Biochemist: The target is a WYL domain-containing protein from Prevotellaceae, possibly just one domain of it, and the binder is a 63-residue minibinder.

Target: MTIEPYCLKVVKRRWYIVARKLTESKNYAFRIYALDRIVAATITEEPFKYDKRFDINKFFEGCCGIMLSDAPVERVVVKSYFYGPDYLRSLPLHASQKELPTNDSSFAMFEYHVKPTFDFYLNLLGQADQLEVISPKHVREEMANLVKHMASYYGD

Starting binder: MRRLRYRRLEIRLAPDPDYPFGSRPPDAMDQLYEMASVLIENGLSTVSREEIREYLRRVFRRR

Predicted structure:
Amino acid sequence: MTIEPYCLKVVKRRWYIVARKLTESKNYAFRIYALDRIVAATITEEPFKYDKRFDINKFFEGCCGIMLSDAPVERVVVKSYFYGPDYLRSLPLHASQKELPTNDSSFAMFEYHVKPTFDFYLNLLGQADQLEVISPKHVREEMANLVKHMASYYGD
Amino acid sequence: MRRLRYRRLEIRLAPDPDYPFGSRPPDAMDQLYEMASVLIENGLSTVSREEIREYLRRVFRRR
Repeated sequence: MTIEPYCLKVVKRRWYIVARKLTESKNYAFRIYALDRIVAATITEEPFKYDKRFDINKFFEGCCGIMLSDAPVERVVVKSYFYGPDYLRSLPLHASQKELPTNDSSFAMFEYHVKPTFDFYLNLLGQADQLEVISPKHVREEMANLVKHMASYYGD
Repeated sequence: MRRLRYRRLEIRLAPDPDYPFGSRPPDAMDQLYEMASVLIENGLSTVSREEIREYLRRVFRRR
């Protein structure tokens, strides 16, 4: 297949090309290709006009990895317990992370502006039992469902 | 000002994400490195040439 490379992105130690590809409907669309899945590559003689309006930050706005989504960016609020606050201060879960003021030093609160895709839930689950989703309700409920399913594997 | 030329890249993907990488043509690594260098020179990457070179060596050393 022929692609027009636009930028490189690294997510969780895996490297990706963001590239424009002509679709079957003769419209260009952006696709993401893992470098480790490319088995042959040849730079062609065909130049392309780089669209200088492309912005990698806007392209991945609200994304928590390489999962693209048409879902809206949502404000997600979490509580962080125990050692979680110091961890999140040193290694934010997403570039939009902002700490919210609290009246209680026993926990911290953070907000995110993300598309709540599977990548985002994986990031939250990486905090184990030290993180609670407060809002929005549908994100809190999805986390609760994931945790309940995980708990069922360990019996009663 | 140096005029940078963006060129179309012809690629072939592994048929299956779990497909073990067999032999890859040695020139694929050099082609990917050259493509990446153009992006880096234009400020279109957050990674350095040395980082991409090390990654490509790791991915393509398997044989």

Where is the site?

Structural biologist: It spans the target's strands around Met1 to Val10, Trp15 and Val39 to Ile43, a helical turn from Leu35 to Arg37, and a loop carrying Phe48 and Tyr50. All structures and binding outcomes here are computed, not measured. Each trial mutates the template, the best binder so far.

Biochemist: What does Y55L do?

Structural biologist: Binder Tyr55, in the second helix, rests against target Trp15 and Leu35. The mutation is predicted to be damaging. Leucine keeps only Trp15, suggesting that the broad ring fills this space better.

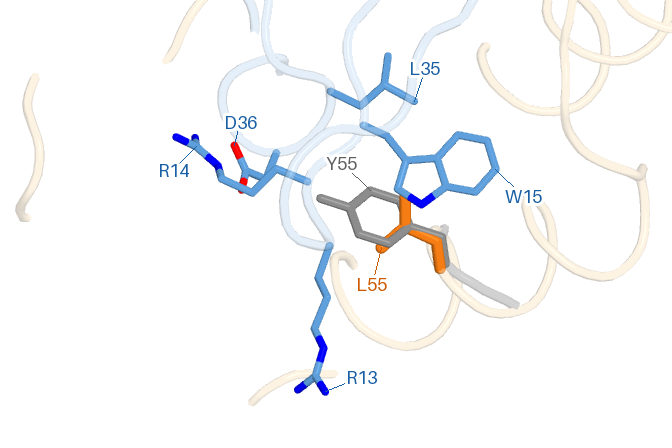
Y55L near target Trp15 and Leu35, with the old side chain gray, the new one orange and target residues blue. The close-ups each come from a single predicted structure, whose polar contacts are dashed; some don't hold up in repeat predictions, and the text doesn't count them.

Biochemist: And Y6L?

Structural biologist: Binder Tyr6, in the opening loop, touches target Phe48 and Tyr50 and shares a backbone hydrogen bond with Phe48. Leucine is predicted to be beneficial and enters the template. It keeps those contacts, while binder Ser45 gains a hydrogen bond to the target's Leu8 backbone. A smaller hydrophobic group may settle more easily here.

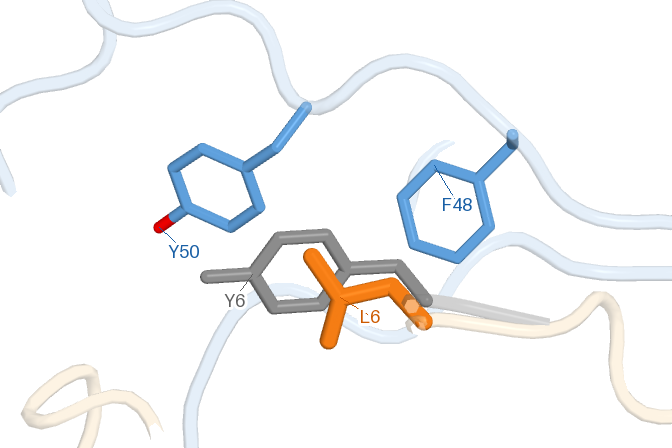
Y6L beside target Phe48 and Tyr50.

Biochemist: What about L9P, I11V, L39R and L56Q together?

Structural biologist: The binder's strand residues Leu9 and Ile11 pair with the backbones of target Ile3 and Met1. Its helical Leu39 covers target Pro5 to Cys7, and its Leu56 grazes target Leu35. The variant comes out far behind in the prediction, with no reliable placement. Proline lacks the amide hydrogen used in strand pairing, and arginine brings charge to a hydrophobic contact, so either could be responsible.

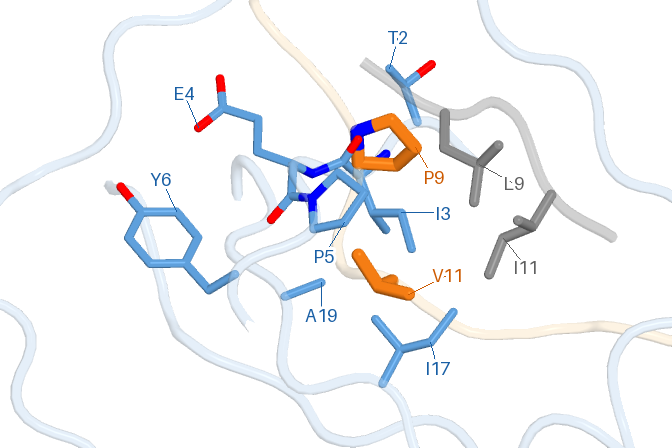
L9P and I11V, overlaid on the earlier pose, near target Ile3 and Pro5.

Biochemist: How do L9I, A14L, R24N and A28S fare?

Structural biologist: Binder Leu9 lies against target Ile3, Pro5, Thr42 and Ile43. Binder Ala14 and Arg24 hydrogen-bond to the target's Asp36 to Ile38 stretch, and binder Ala28 touches target Ala40. The set is computed to be strongly unfavorable. Isoleucine loses Pro5 and Thr42, and asparagine loses the arginine's bonds. Those losses may outweigh new contacts from Leu14 to target Val39 and Ser28 to target Ala41.

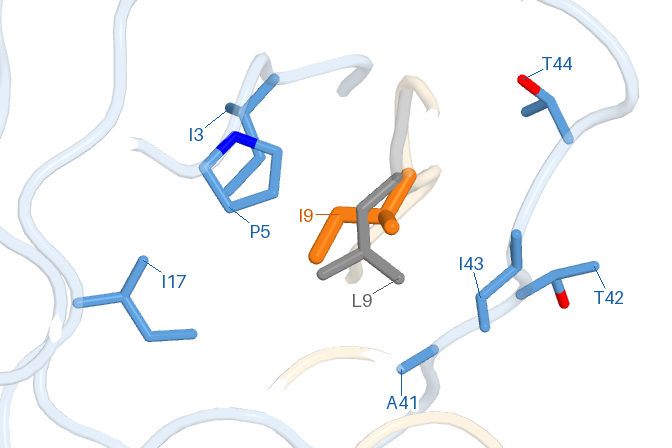
L9I among target Ile3, Pro5, Thr42 and Ile43.

Biochemist: What happens with R8N?

Structural biologist: Binder Arg8, just before the strand, forms salt bridges with target Glu4 and Glu46. The change is predicted to be neutral, so the template stands. Asparagine gives up the bridges but retains backbone bonds to target Thr44 and Glu46, which probably matter more than the charge.

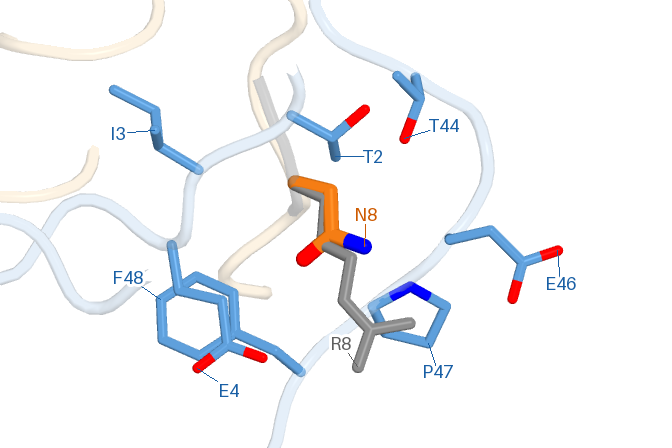
R8N near target Glu4, Thr44 and Glu46.

Biochemist: And Y55D?

Structural biologist: In this template, binder Tyr55 contacts target Arg14, Trp15 and Leu35. Aspartate gives a poorer predicted binder. It touches and hydrogen-bonds to Trp15 but loses the others. As with leucine, a shorter side chain seems unable to replace the ring.

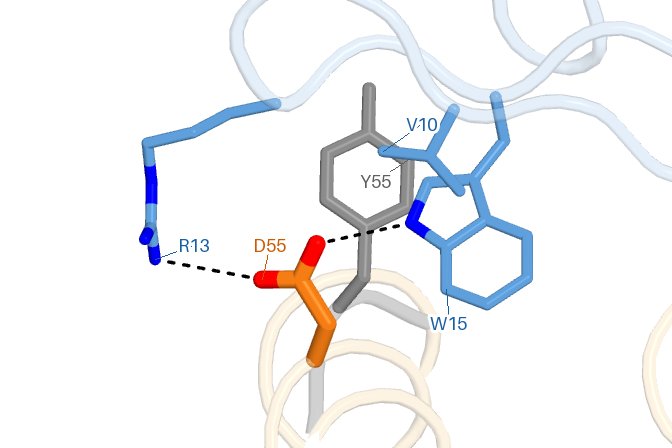
Y55D near target Trp15, with the old binder overlaid on the new pose.

Biochemist: What of R12H, A14G and L56H?

Structural biologist: The binder's Arg12 pairs with target Val39 and Ala40, its Ala14 bonds to target Arg37, and its Leu56 skims target Leu35. Together the mutations are predicted to be deleterious. His12 loses side-chain contact with Val39, Gly14 holds Arg37 less fully, and His56 has no stable partner. Glycine may also loosen the strand's end, though no single cause is isolated.

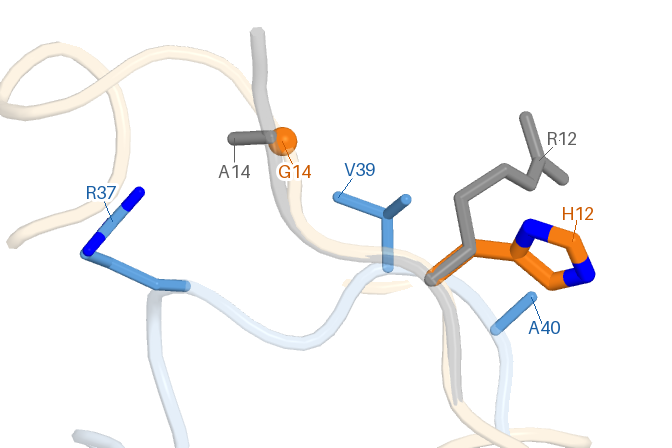
R12H and A14G beside target Arg37, Val39 and Ala40.

Biochemist: Suppose we combine L9Y, A36E and Y55H?

Structural biologist: Binder Leu9 sits among target Ile3, Pro5, Thr42 and Ile43, binder Ala36 brushes target Leu8, and binder Tyr55 lies by target Trp15 and Leu35. This is a much poorer predicted binder. Tyr9 loses side-chain contact with Ile3 and Thr42, His55 keeps only Trp15, and Glu36 meets target Leu8, Trp15 and Leu35. Charge on that hydrophobic patch could be costly, as could bulk at position 9.

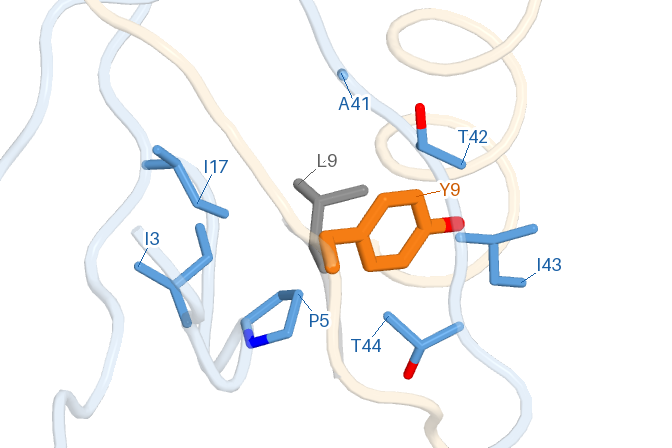
L9Y near target Ile3, Pro5 and Ile43.

Biochemist: How about E10D, R12K, P20L and E34Q?

Structural biologist: Binder Glu10 hydrogen-bonds to target Met1, Thr2 and Thr42, and binder Arg12 pairs with target Val39 and Ala40. The binder's Pro20 has no lasting contact, while its Glu34 touches target Ile43. The set is predicted to be tolerated, without displacing the template. Asp10 loses Met1, Leu20 just reaches target Asp36, and Gln34 hardly meets Ile43. The strand's backbone pairing survives, probably cushioning these changes.

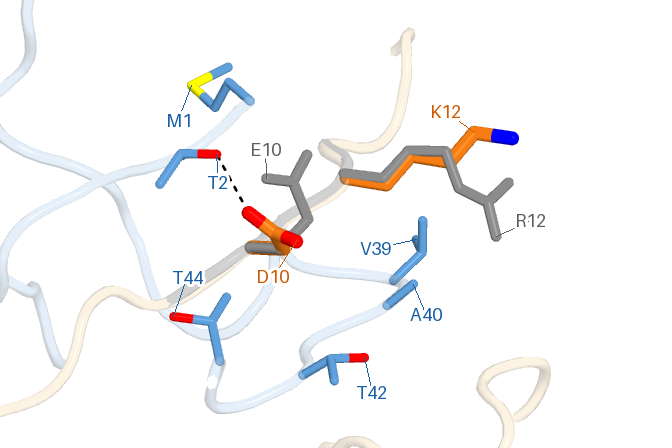
E10D and R12K near target Thr2, Val39, Ala40 and Thr42.

Biochemist: And L9S, Q31Y, L44W and Y55E?

Structural biologist: The binder's Leu9 and helical Gln31 both meet target Thr42 and Ile43, its Leu44 touches target Tyr50, and its Tyr55 contacts target Trp15. The combination is predicted to be severely damaging. No trustworthy pose emerges, so new contacts are unknown. Replacing Leu9 and Tyr55 with smaller polar groups plausibly weakens the hydrophobic interface.

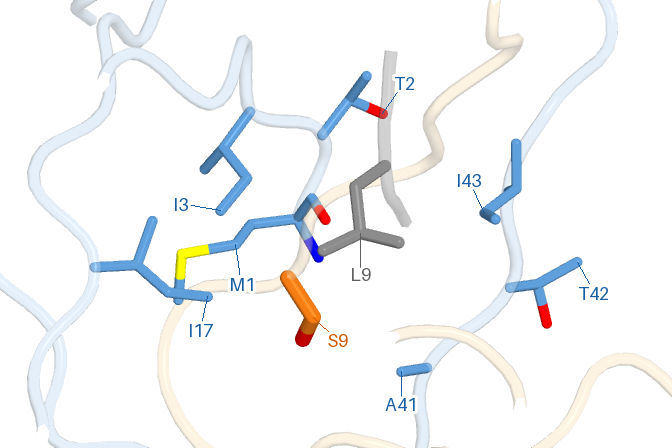
L9S, overlaid on the earlier pose, near target Ile3, Thr42 and Ile43.

Biochemist: What do A14K, Q31M, Y55K and R63H give?

Structural biologist: Binder Ala14 bonds to target Arg37, binder Gln31 to the target's Ile43 backbone, and binder Tyr55 leans on target Trp15. The binder's terminal Arg63 has no regular partner. In the prediction this variant falls far behind, and its placement is uncertain. Losing Tyr55 is a suspect, as is putting lysine near target Arg37.

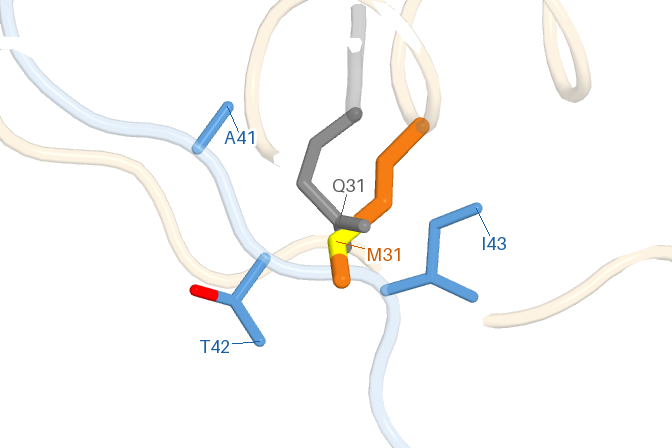
Q31M beside target Ala41, Thr42 and Ile43.

Biochemist: What about L13A alone?

Structural biologist: Binder Leu13 ends the strand, against target Met1, Tyr33, Arg37 and Ile38. Alanine is predicted to be neutral and is not kept. It only grazes target Arg37 to Val39, and the contacts don't explain why so much lost packing costs so little.

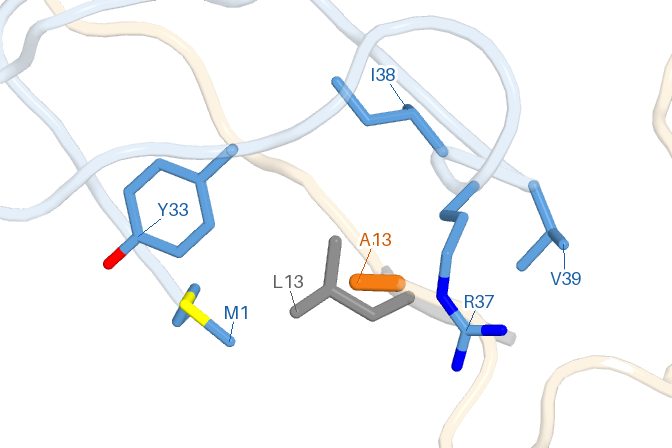
L13A near target Met1, Tyr33 and Ile38.

Biochemist: And E10K, S23E, Q31E and V47Y?

Structural biologist: The binder's Glu10 bonds to target Met1, Thr2 and Thr42, its Ser23 has no steady partner, its Gln31 meets target Ala41 to Ile43, and its loop residue Val47 touches target Trp15. The variant comes out level in the prediction, leaving the template unchanged. Tyr47 extends across target Leu8 to Val10 and bonds to Val10's backbone, while Lys10 keeps only its Thr42 pairing. Gains and losses may cancel.

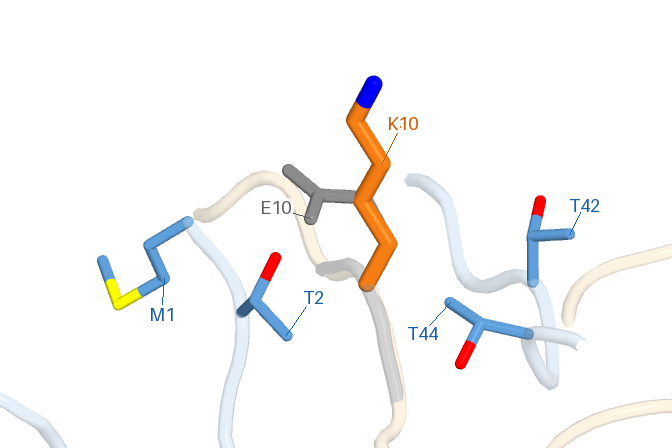
E10K near target Met1, Thr2 and Thr42.

Biochemist: How do Q31A, L44Y and V47Y fare?

Structural biologist: Binder Gln31 lies along target Ala41 to Ile43, binder Leu44 against target Tyr50, and binder Val47 against target Trp15. The trio is predicted to be advantageous and joins the template. Ala31 touches only Ala41, Tyr44 keeps Tyr50, and Tyr47 again adds contacts with target Leu8 to Val10, including the hydrogen bond. That wider coverage may help, but V47Y is not tested alone.

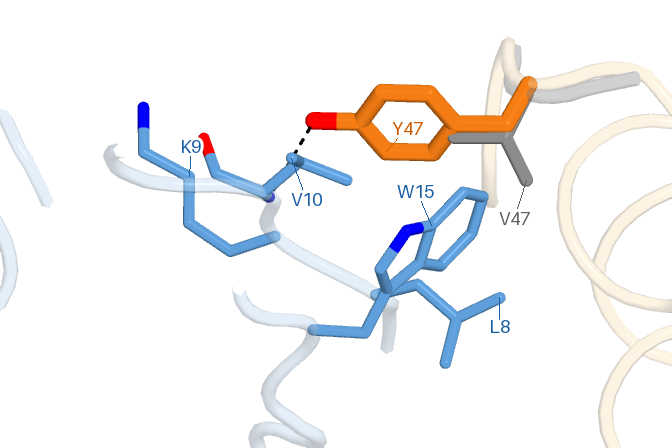
V47Y beside target Leu8, Lys9, Val10 and Trp15.

Biochemist: What about R5E, E10R, A14Y and P25E?

Structural biologist: The binder's Arg5 makes no consistent contact, its Glu10 bonds to target Met1, Thr2 and Thr42, its Ala14 bonds to target Arg37, and its Pro25 brushes target Val39. The set is computed to be favorable and is carried forward. On the target, Glu5 now reaches Pro47, Arg10 trades Met1 and Thr2 for Thr44, and Tyr14 covers Arg37 and Val39. Glu25 pairs with Val39's backbone, perhaps using the amide hydrogen proline lacks. The credit cannot be divided.

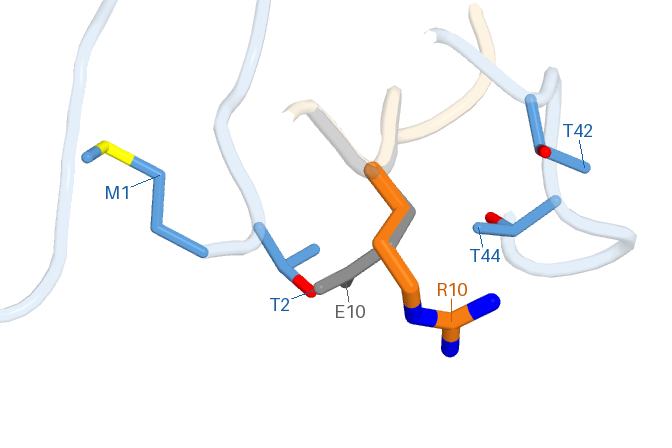
E10R near target Thr2, Thr42 and Thr44.

Biochemist: And R8P, S23E and I52A?

Structural biologist: Binder Arg8 bridges to target Glu4 and Glu46, binder Ser23 has no stable contact, and binder Ile52 touches target Trp15. These mutations are predicted to be tolerated but are not adopted. Pro8 loses the salt bridges yet keeps backbone bonds to target Thr44, Glu23 skims target Val39, and Ala52 still reaches Trp15. Again, the bridges look dispensable.

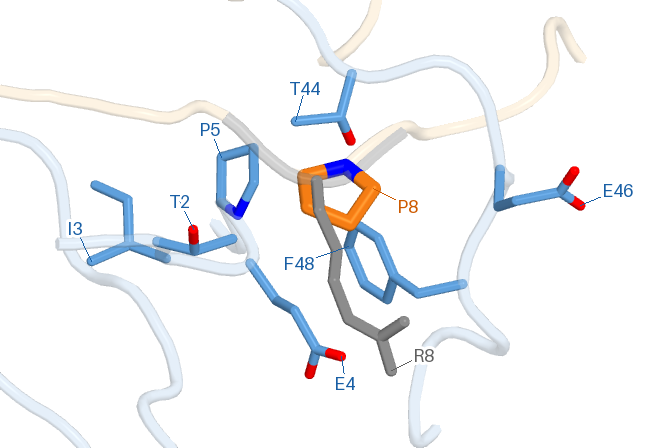
R8P near target Glu4, Thr44 and Glu46.

Biochemist: Which design is best overall?

Structural biologist: The one carrying R5E, Y6L, E10R, A14Y, P25E, Q31A, L44Y and V47Y. It is a far better predicted binder than the start, with a confidently modelled interface.

Final binder: MRRLELRRLRIRLYPDPDYPFGSREPDAMDALYEMASVLIENGYSTYSREEIREYLRRVFRRR

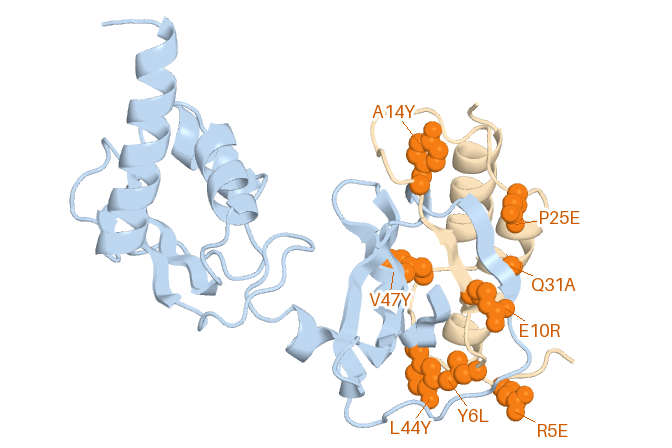
The final complex, with the target pale blue, the binder pale orange and mutated side chains as orange spheres.

Biochemist: So what does this target want?

Structural biologist: The predictions favor a binder strand that pairs with target Met1, Ile3 and Val39 to Thr42, presenting hydrophobic Leu9 and Ile11. Every variant replacing Leu9 falls far behind, though always alongside other mutations. Binder positions 8, 10 and 13 are more forgiving.

They also favor leucine over tyrosine at binder position 6, against target Phe48 and Tyr50, and tyrosine at position 55, beside target Trp15. Tyrosines at binder positions 14, 44 and 47 and a backbone donor at 25 belong to favorable combinations, without individual proof.

The predictions argue against shrinking binder Tyr55 and, more tentatively, against proline within the strand or charge at binder positions 36 and 39, which face hydrophobic target surface.